# Mutating a minibinder against an Hsp90 ATPase activator homologue

The binder covered a largely helical surface near the target's C-terminus, along with neighboring loops and a short stretch of strand. The target was an Activator of Hsp90 ATPase homologue 1/2-like C-terminal domain-containing protein from Pseudomonadota. All structures and effects were computed, and none was measured by experiment.

Target sequence: MTEATRAGMTITKTLFLKASPERVWRFLTKKDLLATWFMAGGVDVVEGGDWIAVTNSEGKEGEPVCTGTVKEFTPPADGKDGKLVHSFTHKWLEGVDTLCTWTLVRAEGGTILTLVHSGFERVAENPFAMAADHDKGWDEHFVRLRFVVG

Starting binder, 63 residues: SFFGAPPVEEIEIQVKDTAYLIHVYEDGRVRLIIKRDGIPEPRYYKTLEAAKEDIEDVREALQ

Modelled complex:
């Protein structure tokens, strides 16, 4: 135990995807492909850019549902794992910036994708409930991600 | 929650070269993903019956 008062509230998900890292990367970074499994109405994810999602439905106009900024942007390549790091917040997180770290490791037969979503311990009210809610939400999205990439 | 309620029913259908993932939500809404030649397309319906009326493969598979 390293912290006495608030243990890190970190979600870790690992998926074995039957797709190349290059294909998986497109589903994490291209707005039209993100829309097939996550959320629509955003922008392409690019180095140094915004990370924006608007809705789980067809790209309706309106205020962004969640926002962030891209912190690391390393497309997968020969001999090089893919990595995408972006912040993540919305009004239910009370404006607290959480961090999504995506790692794409090439394997025979596909990609090992890992999401580490950290920072929920900084939420002032009910940080465990916030982490638990997002934990369930990622599972639902990942059913769709496995379907679209495989 | 932020991501909304999870689906109450999940159905996956394969017809020839086309795959369908159907999520039915508690209020009856449907999210359908059609994947053809590796290319996914999401579609949204107010009911499963509307999805069946729009997509023959879905209607026939779920008769």
């Amino acid at each position: 135990m390293t912290e006495a008062t608030r243990a890190g509230m970190t979600i870790t998900k690992t998926l074995f995807l039957k797709a190349s890292p290059e294909r998986v990367w497109r589903f994490l970074t291209k707005k039209d492909l993100l829309a097939t499994w996550f959320m629509a109405g955003g922008v392409d994810v690019v180095e140094g850019g915004d990370w924006i999602a608007v809705t789980n439905s067809e790209g309706k106009e309106g205020e962004p549902v969640c926002t962030g900024t891209v912190k690391e942007f390393t497309p997968p390549a020969d001999g090089k794992d893919g990595k995408l790091v972006h912040s993540f917040t919305h009004k239910w997180l009370e404006g607290v910036d959480t961090l999504c770290t995506w790692t794409l490791v090439r394997a025979e037969g596909g990609t090992i994708l890992t999401l580490v979503h950290s920072g929920f311990e900084r939420v002032a009210e009910n940080p465990f409930a916030m982490a638990a809610d997002h934990d369930k939400g990622w599972d639902e999205h990942f059913v769709r991600l496995r379907f679209v990439v495989g | 929650s932020f991501f909304g309620a999870p689906p109450v029913e999940e159905i996956e259908i394969q017809v020839k070269d086309t795959a369908y993932l159907i999520h039915v939500y508690e209020d009856g809404r449907v999210r359908l993903i059609i994947k053809r030649d590796g290319i996914p397309e999401p579609r949204y319906y107010k009911t499963l019956e509307a999805a069946k009326e729009d997509i023959e493969d879905v209607r026939e598979a779920l008769q």

Each mutant was made from the baseline, the best design so far, and compared with it. Mutations always name binder residues.

## 1. Mutant E10Q

Binder E10, in strand 1, only grazed target V143. Per the model, E10Q probably boosted affinity greatly, and it became the baseline. Q10 still only grazed V143, but binder Y25 gained a hydrogen bond to target R144. Removing a negative charge may have helped indirectly.

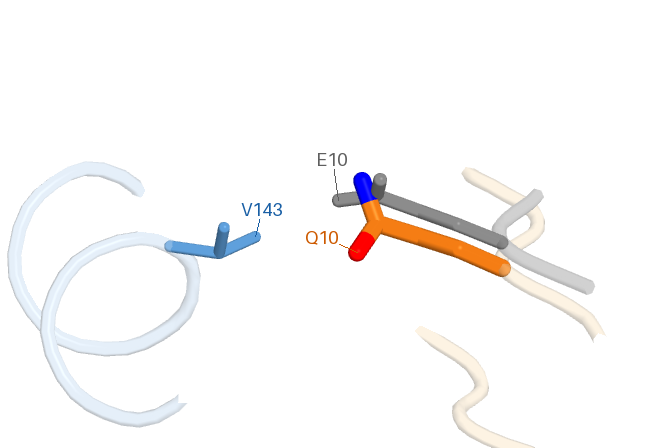
E10Q beside target V143, with the old side chain gray, the new one orange and target residues blue. The close-ups each come from a single predicted structure, whose polar contacts are dashed; the text follows the consensus of the predictions, so the two can differ.

## 2. Mutant F3L

Binder F3, in the N-terminal loop, nestled among target F38, M39, F88, H134, G137, W138 and H141. According to the structural model, F3L decreased binding. L3 merely brushed H141, and binder S1 lost its hydrogen bond to target D133. Leucine probably could not replace the broad ring.

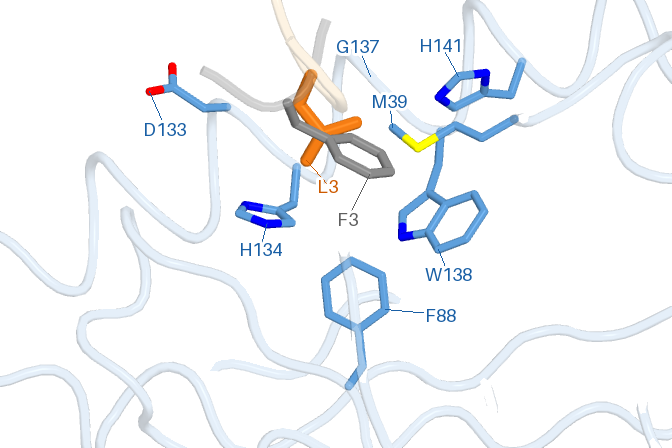
F3L with target M39, F88, D133, H134, G137, W138 and H141.

## 3. Mutant A19V, P40G

Binder A19 (strand 2) lay against target F147, and P40 (strand 4) against target F27, T36 and V148. The mutant was predicted to bind far more loosely. It could not be placed reliably. Valine may have crowded F147, or glycine removed proline's rigidity and nonpolar surface.

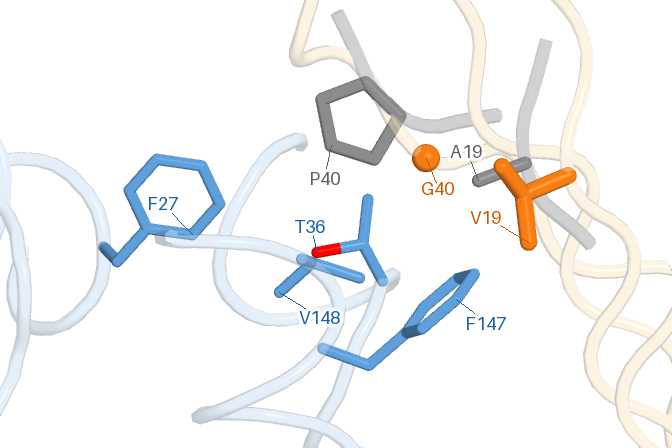
P40G and A19V with target F27, T36, F147 and V148.

## 4. Mutant I33W

Binder I33, in strand 3, rested on target R144, F147 and V148. I33W probably impaired binding severely in the model. No dependable complex emerged, suggesting that tryptophan was too bulky to fit against this helix.

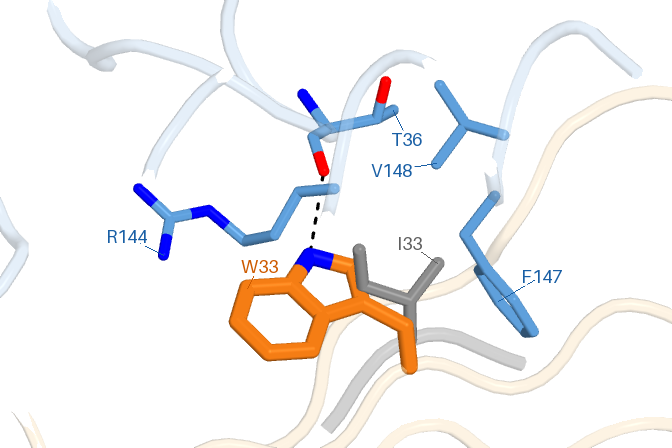
I33W with target T36, R144, F147 and V148.

## 5. Mutant P7K, Y20L

Binder P7, in the N-terminal loop, touched target E140, while Y20, in strand 2, skimmed target F147. Grafting both mutations onto the baseline greatly loosened its predicted grip. The binding mode became uncertain, and this mutant could not show which change was responsible.

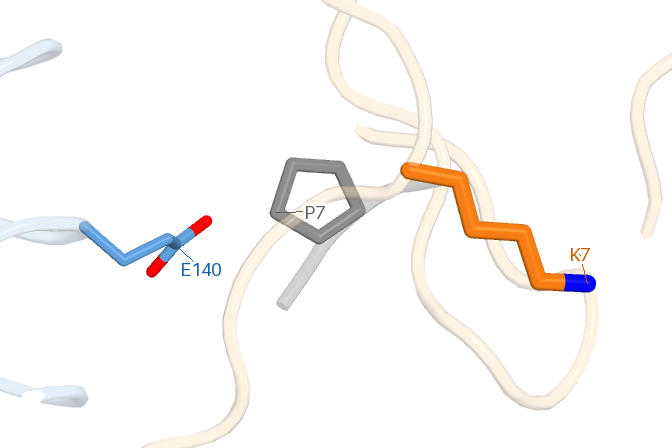
P7K beside target E140.

## 6. Mutant F3Y, I33V

Binder F3 occupied the pocket around target W138, and I33 met target R144, F147 and V148. Per the model, the pair probably raised affinity, and both joined the baseline. Y3 lay along target D133, H134, G137 and H141, hydrogen bonding to H141 and, through its backbone, to D133. V33 kept only F147, while binder L21 gained target V143. Tyrosine may have suited the pocket's polar rim, but the two effects were not separated here.

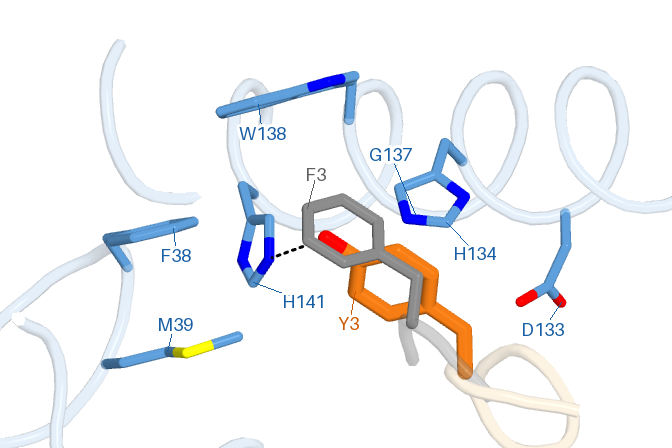
F3Y with target F38, M39, D133, H134, G137, W138 and H141.

## 7. Mutant Y20L

Binder Y20 still had only slight contact with target F147. According to the structural model, Y20L alone sharply decreased binding. Its placement was unreliable, which so faint a contact did not explain; tyrosine may have supported the binder's own fold. Y20L could therefore have accounted for mutant 5.

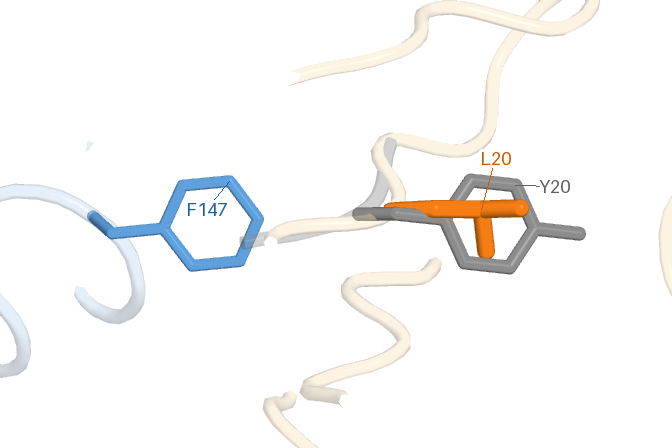
Y20L laid onto the earlier design's pose, beside target F147.

## 8. Mutant G4Q

Binder G4, in the N-terminal loop, made a backbone hydrogen bond to target K136. The mutant was expected to bind much more weakly. Q4 touched target S57, and binder S1, F2 and Y3 all lost their hydrogen bonds to target D133. The loop probably needed glycine's backbone freedom.

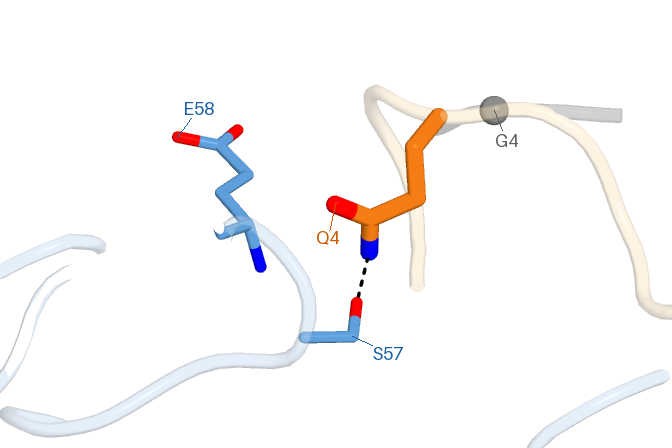
G4Q with target S57 and E58.

## 9. Mutant R29Y, K35I

In strand 3, binder R29 touched target E58. Binder K35 lay on target F147 and V148 and hydrogen bonded to the backbone of F147 and G150. Together the mutations probably did great harm to modelled binding. No trustworthy complex formed. Isoleucine cannot reproduce lysine's side-chain bonds, though losing arginine near an acid may also have mattered.

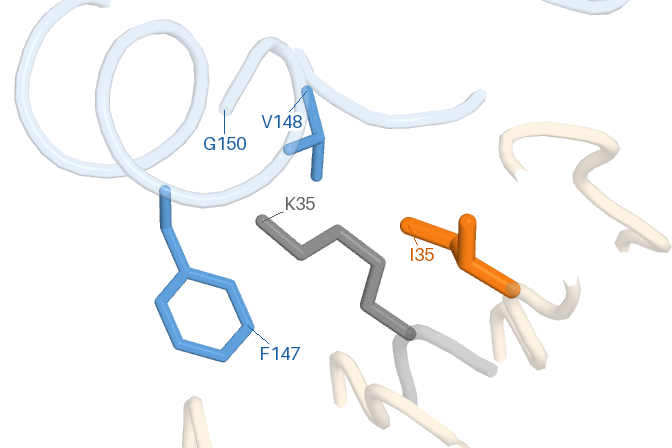
K35I with target F147, V148 and G150.

## 10. Mutant F2Y

Binder F2 sat among target M39, V65, C66, H90 and W92, its backbone bonded to target D133. Adding F2Y greatly loosened the baseline's predicted grip. Y2 held no consistent contact, and binder S1 and Y3 lost their bonds to D133. This largely nonpolar pocket probably could not accommodate a hydroxyl.

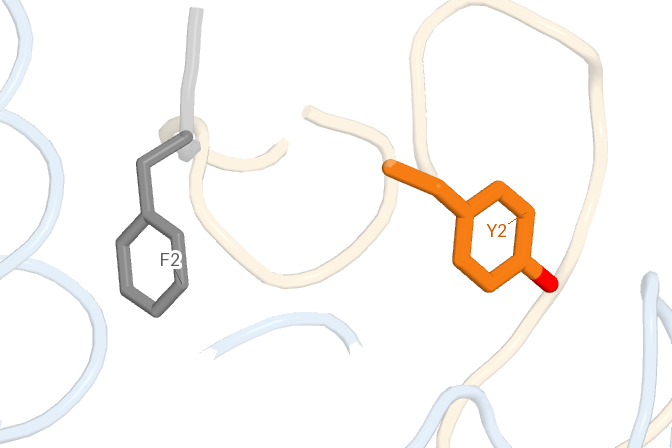
F2Y, with the old binder laid onto the new pose and no target residue close enough to draw.

## 11. Mutant Y3F

Binder Y3 hydrogen bonded to target H141 and D133 and lay beside H134 and G137. Per the model, reverting to phenylalanine probably lowered affinity steeply. F3 touched only target M39, and binder S1 and F2 also lost contacts. With V33 present, the hydroxyl apparently helped seat the loop, which supported a role for tyrosine in mutant 6's gain.

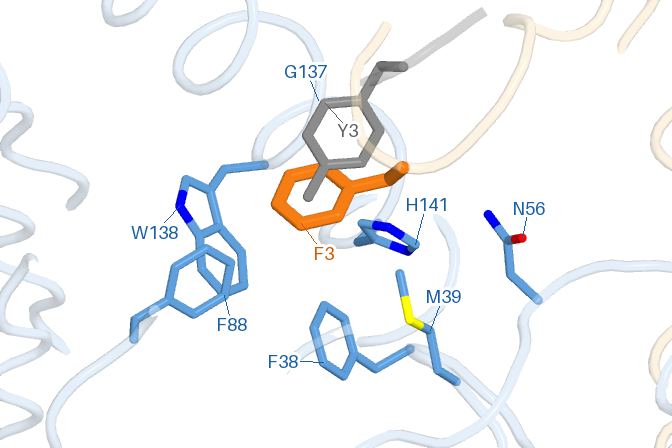
Y3F with target F38, M39, N56, F88, G137, W138 and H141.

## 12. Mutant A19H

Binder A19 presented its methyl group to target F147. According to the structural model, A19H greatly decreased binding. H19 found no lasting contact, and binder L21 lost target V143. The larger, polar ring probably disturbed a close fit.

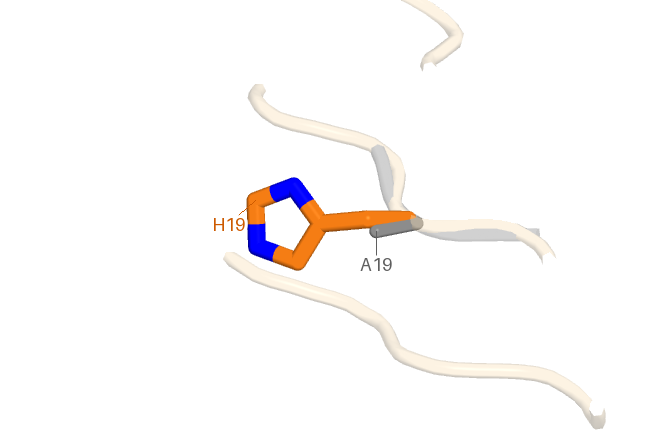
A19H, with the old binder laid onto the new pose and no target residue near enough to draw.

## 13. Mutant L21Y

Binder L21, in strand 2, fitted against target V143, R144 and F147. The mutant was predicted to be a far looser binder. It had no well-defined position on the target, perhaps because a long, rigid ring could not fit where leucine had.

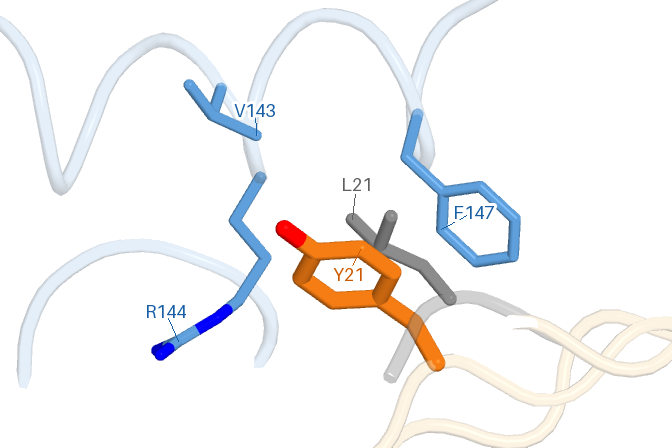
L21Y with target V143, R144 and F147.

## 14. Mutant Y25K

Binder Y25, in strand 2, leaned on target E140 and hydrogen bonded to it. Y25K probably made little difference to computed binding, and the baseline kept tyrosine. K25 formed a salt bridge with E140, while binder E12 lost target F147. One polar partner for the acid seemed as good as the other.

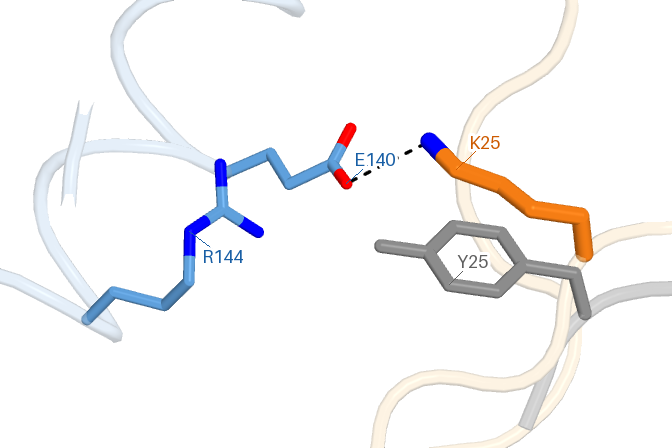
Y25K with target E140 and R144.

## 15. Mutant A19S, V33R

Binder A19 and V33 both bordered target F147. Grafting these mutations onto the baseline weakened its modelled grip drastically. No convincing arrangement remained. Both put polar groups at a nonpolar patch, and arginine might have repelled target R144, but neither was tested alone.

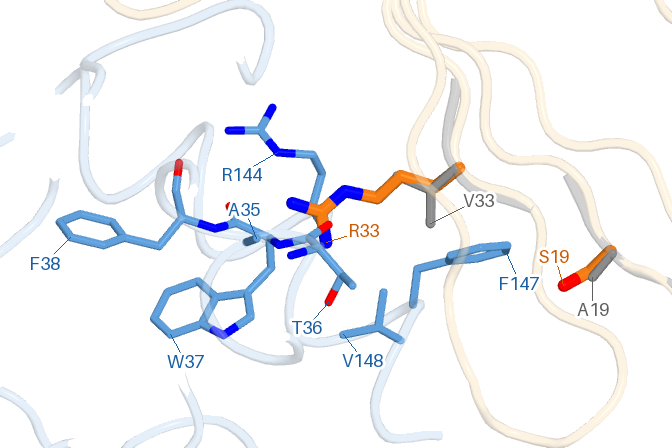
V33R and A19S laid onto the earlier design's pose, with target A35, T36, W37, F38, R144, F147 and V148.

## 16. Mutant H23Y

Binder H23, in strand 2, rested against target R144. Per the model, H23Y probably cut affinity sharply. The complex could not be modelled reliably. Although tyrosine often stacks well with arginine, it may have been too long here.

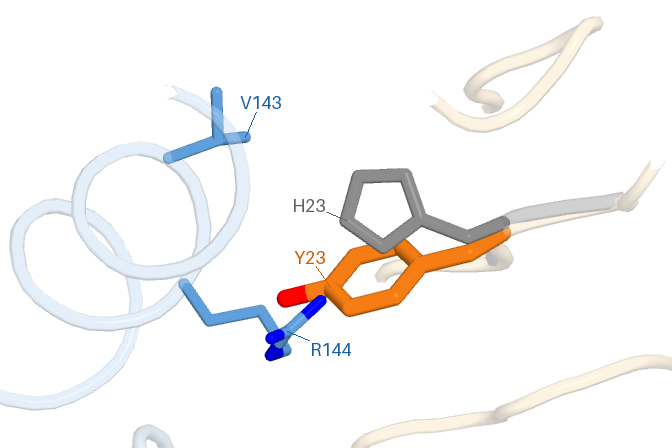
H23Y laid onto the earlier design's pose, with target V143 and R144.

## 17. Mutant P6Q

Binder P6, in the N-terminal loop, only brushed target K136. According to the structural model, P6Q greatly reduced binding. The binder's placement became uncertain. So light a contact did not explain this, but proline may have held the loop in shape.

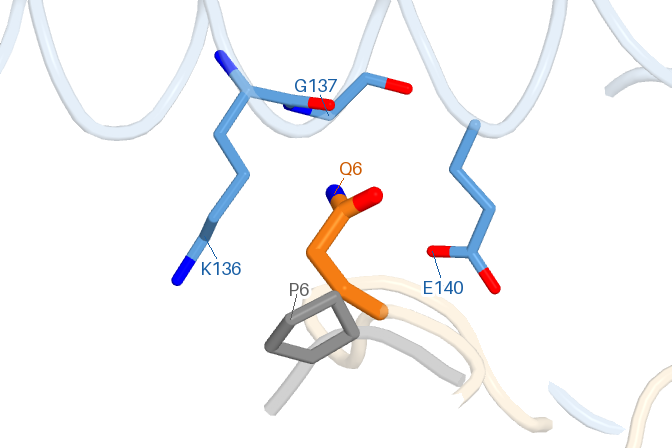
P6Q laid onto the earlier design's pose, with target K136, G137 and E140.

## 18. Mutant D27N

Binder D27, in the loop between strands 2 and 3, had no persistent target contact. The mutant was predicted to bind more tightly and became the baseline. N27 made no regular contact either, so contacts did not explain the gain. Like E10Q, it removed a negative charge.

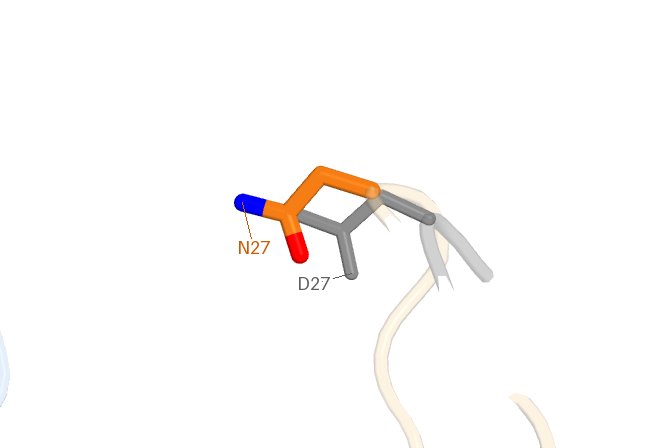
D27N, with no target residue close enough to draw.

## 19. Mutant Y3D, R31W

Binder Y3 was anchored to target D133 and H141. Binder R31, in strand 3, bonded to the backbone of target F38 and lay against target R144 despite their like charges. The pair probably impaired binding in the model. The binder shifted, and W31 met target W37, F38, S57 and R144. D3 approached the acidic target E58, and binder F2 lost target W92 and its bond to D133. Losing the tyrosine was a plausible cause, though R31W's own effect stayed unknown.

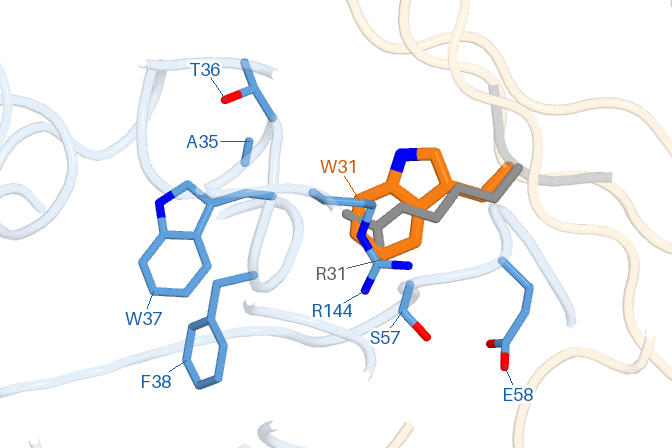
R31W with target A35, T36, W37, F38, S57, E58 and R144.

## What the target wanted from a binder

The best design was mutant 18, carrying F3Y, E10Q, D27N and I33V. Its interface was modelled confidently, and it was predicted to bind far better than the start.

Final binder: SFYGAPPVEQIEIQVKDTAYLIHVYENGRVRLVIKRDGIPEPRYYKTLEAAKEDIEDVREALQ

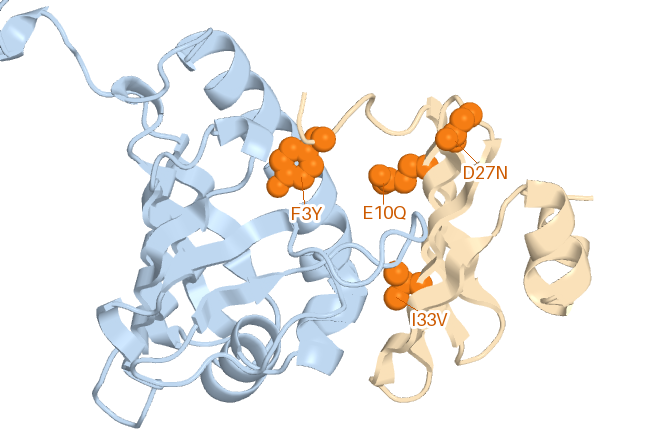
The final complex, with the target pale blue, the binder pale orange and side chains that differ from the start as orange spheres.

The predictions favored two anchors. In the binder's N-terminal loop, they favored phenylalanine at 2 for the pocket by target W92, tyrosine at 3 for target H141, and hydrogen bonds from S1, F2 and Y3 to target D133. Binder G4 and P6 probably shaped this loop.

On the binder's sheet, they favored compact nonpolar side chains, A19, L21 and V33, around target F147, with binder H23 against target R144. Binder K35 and P40 also contacted this region, though neither was mutated alone. Position 25 accepted tyrosine or lysine opposite target E140, and neutral amides were preferred to acids at binder positions 10 and 27.

The predictions argued against adding bulk on the sheet around target F147 and R144, a hydroxyl at binder position 2, or a smaller side chain at 3. They also warned against treating lightly contacting residues, such as binder P6 and Y20, as free to change.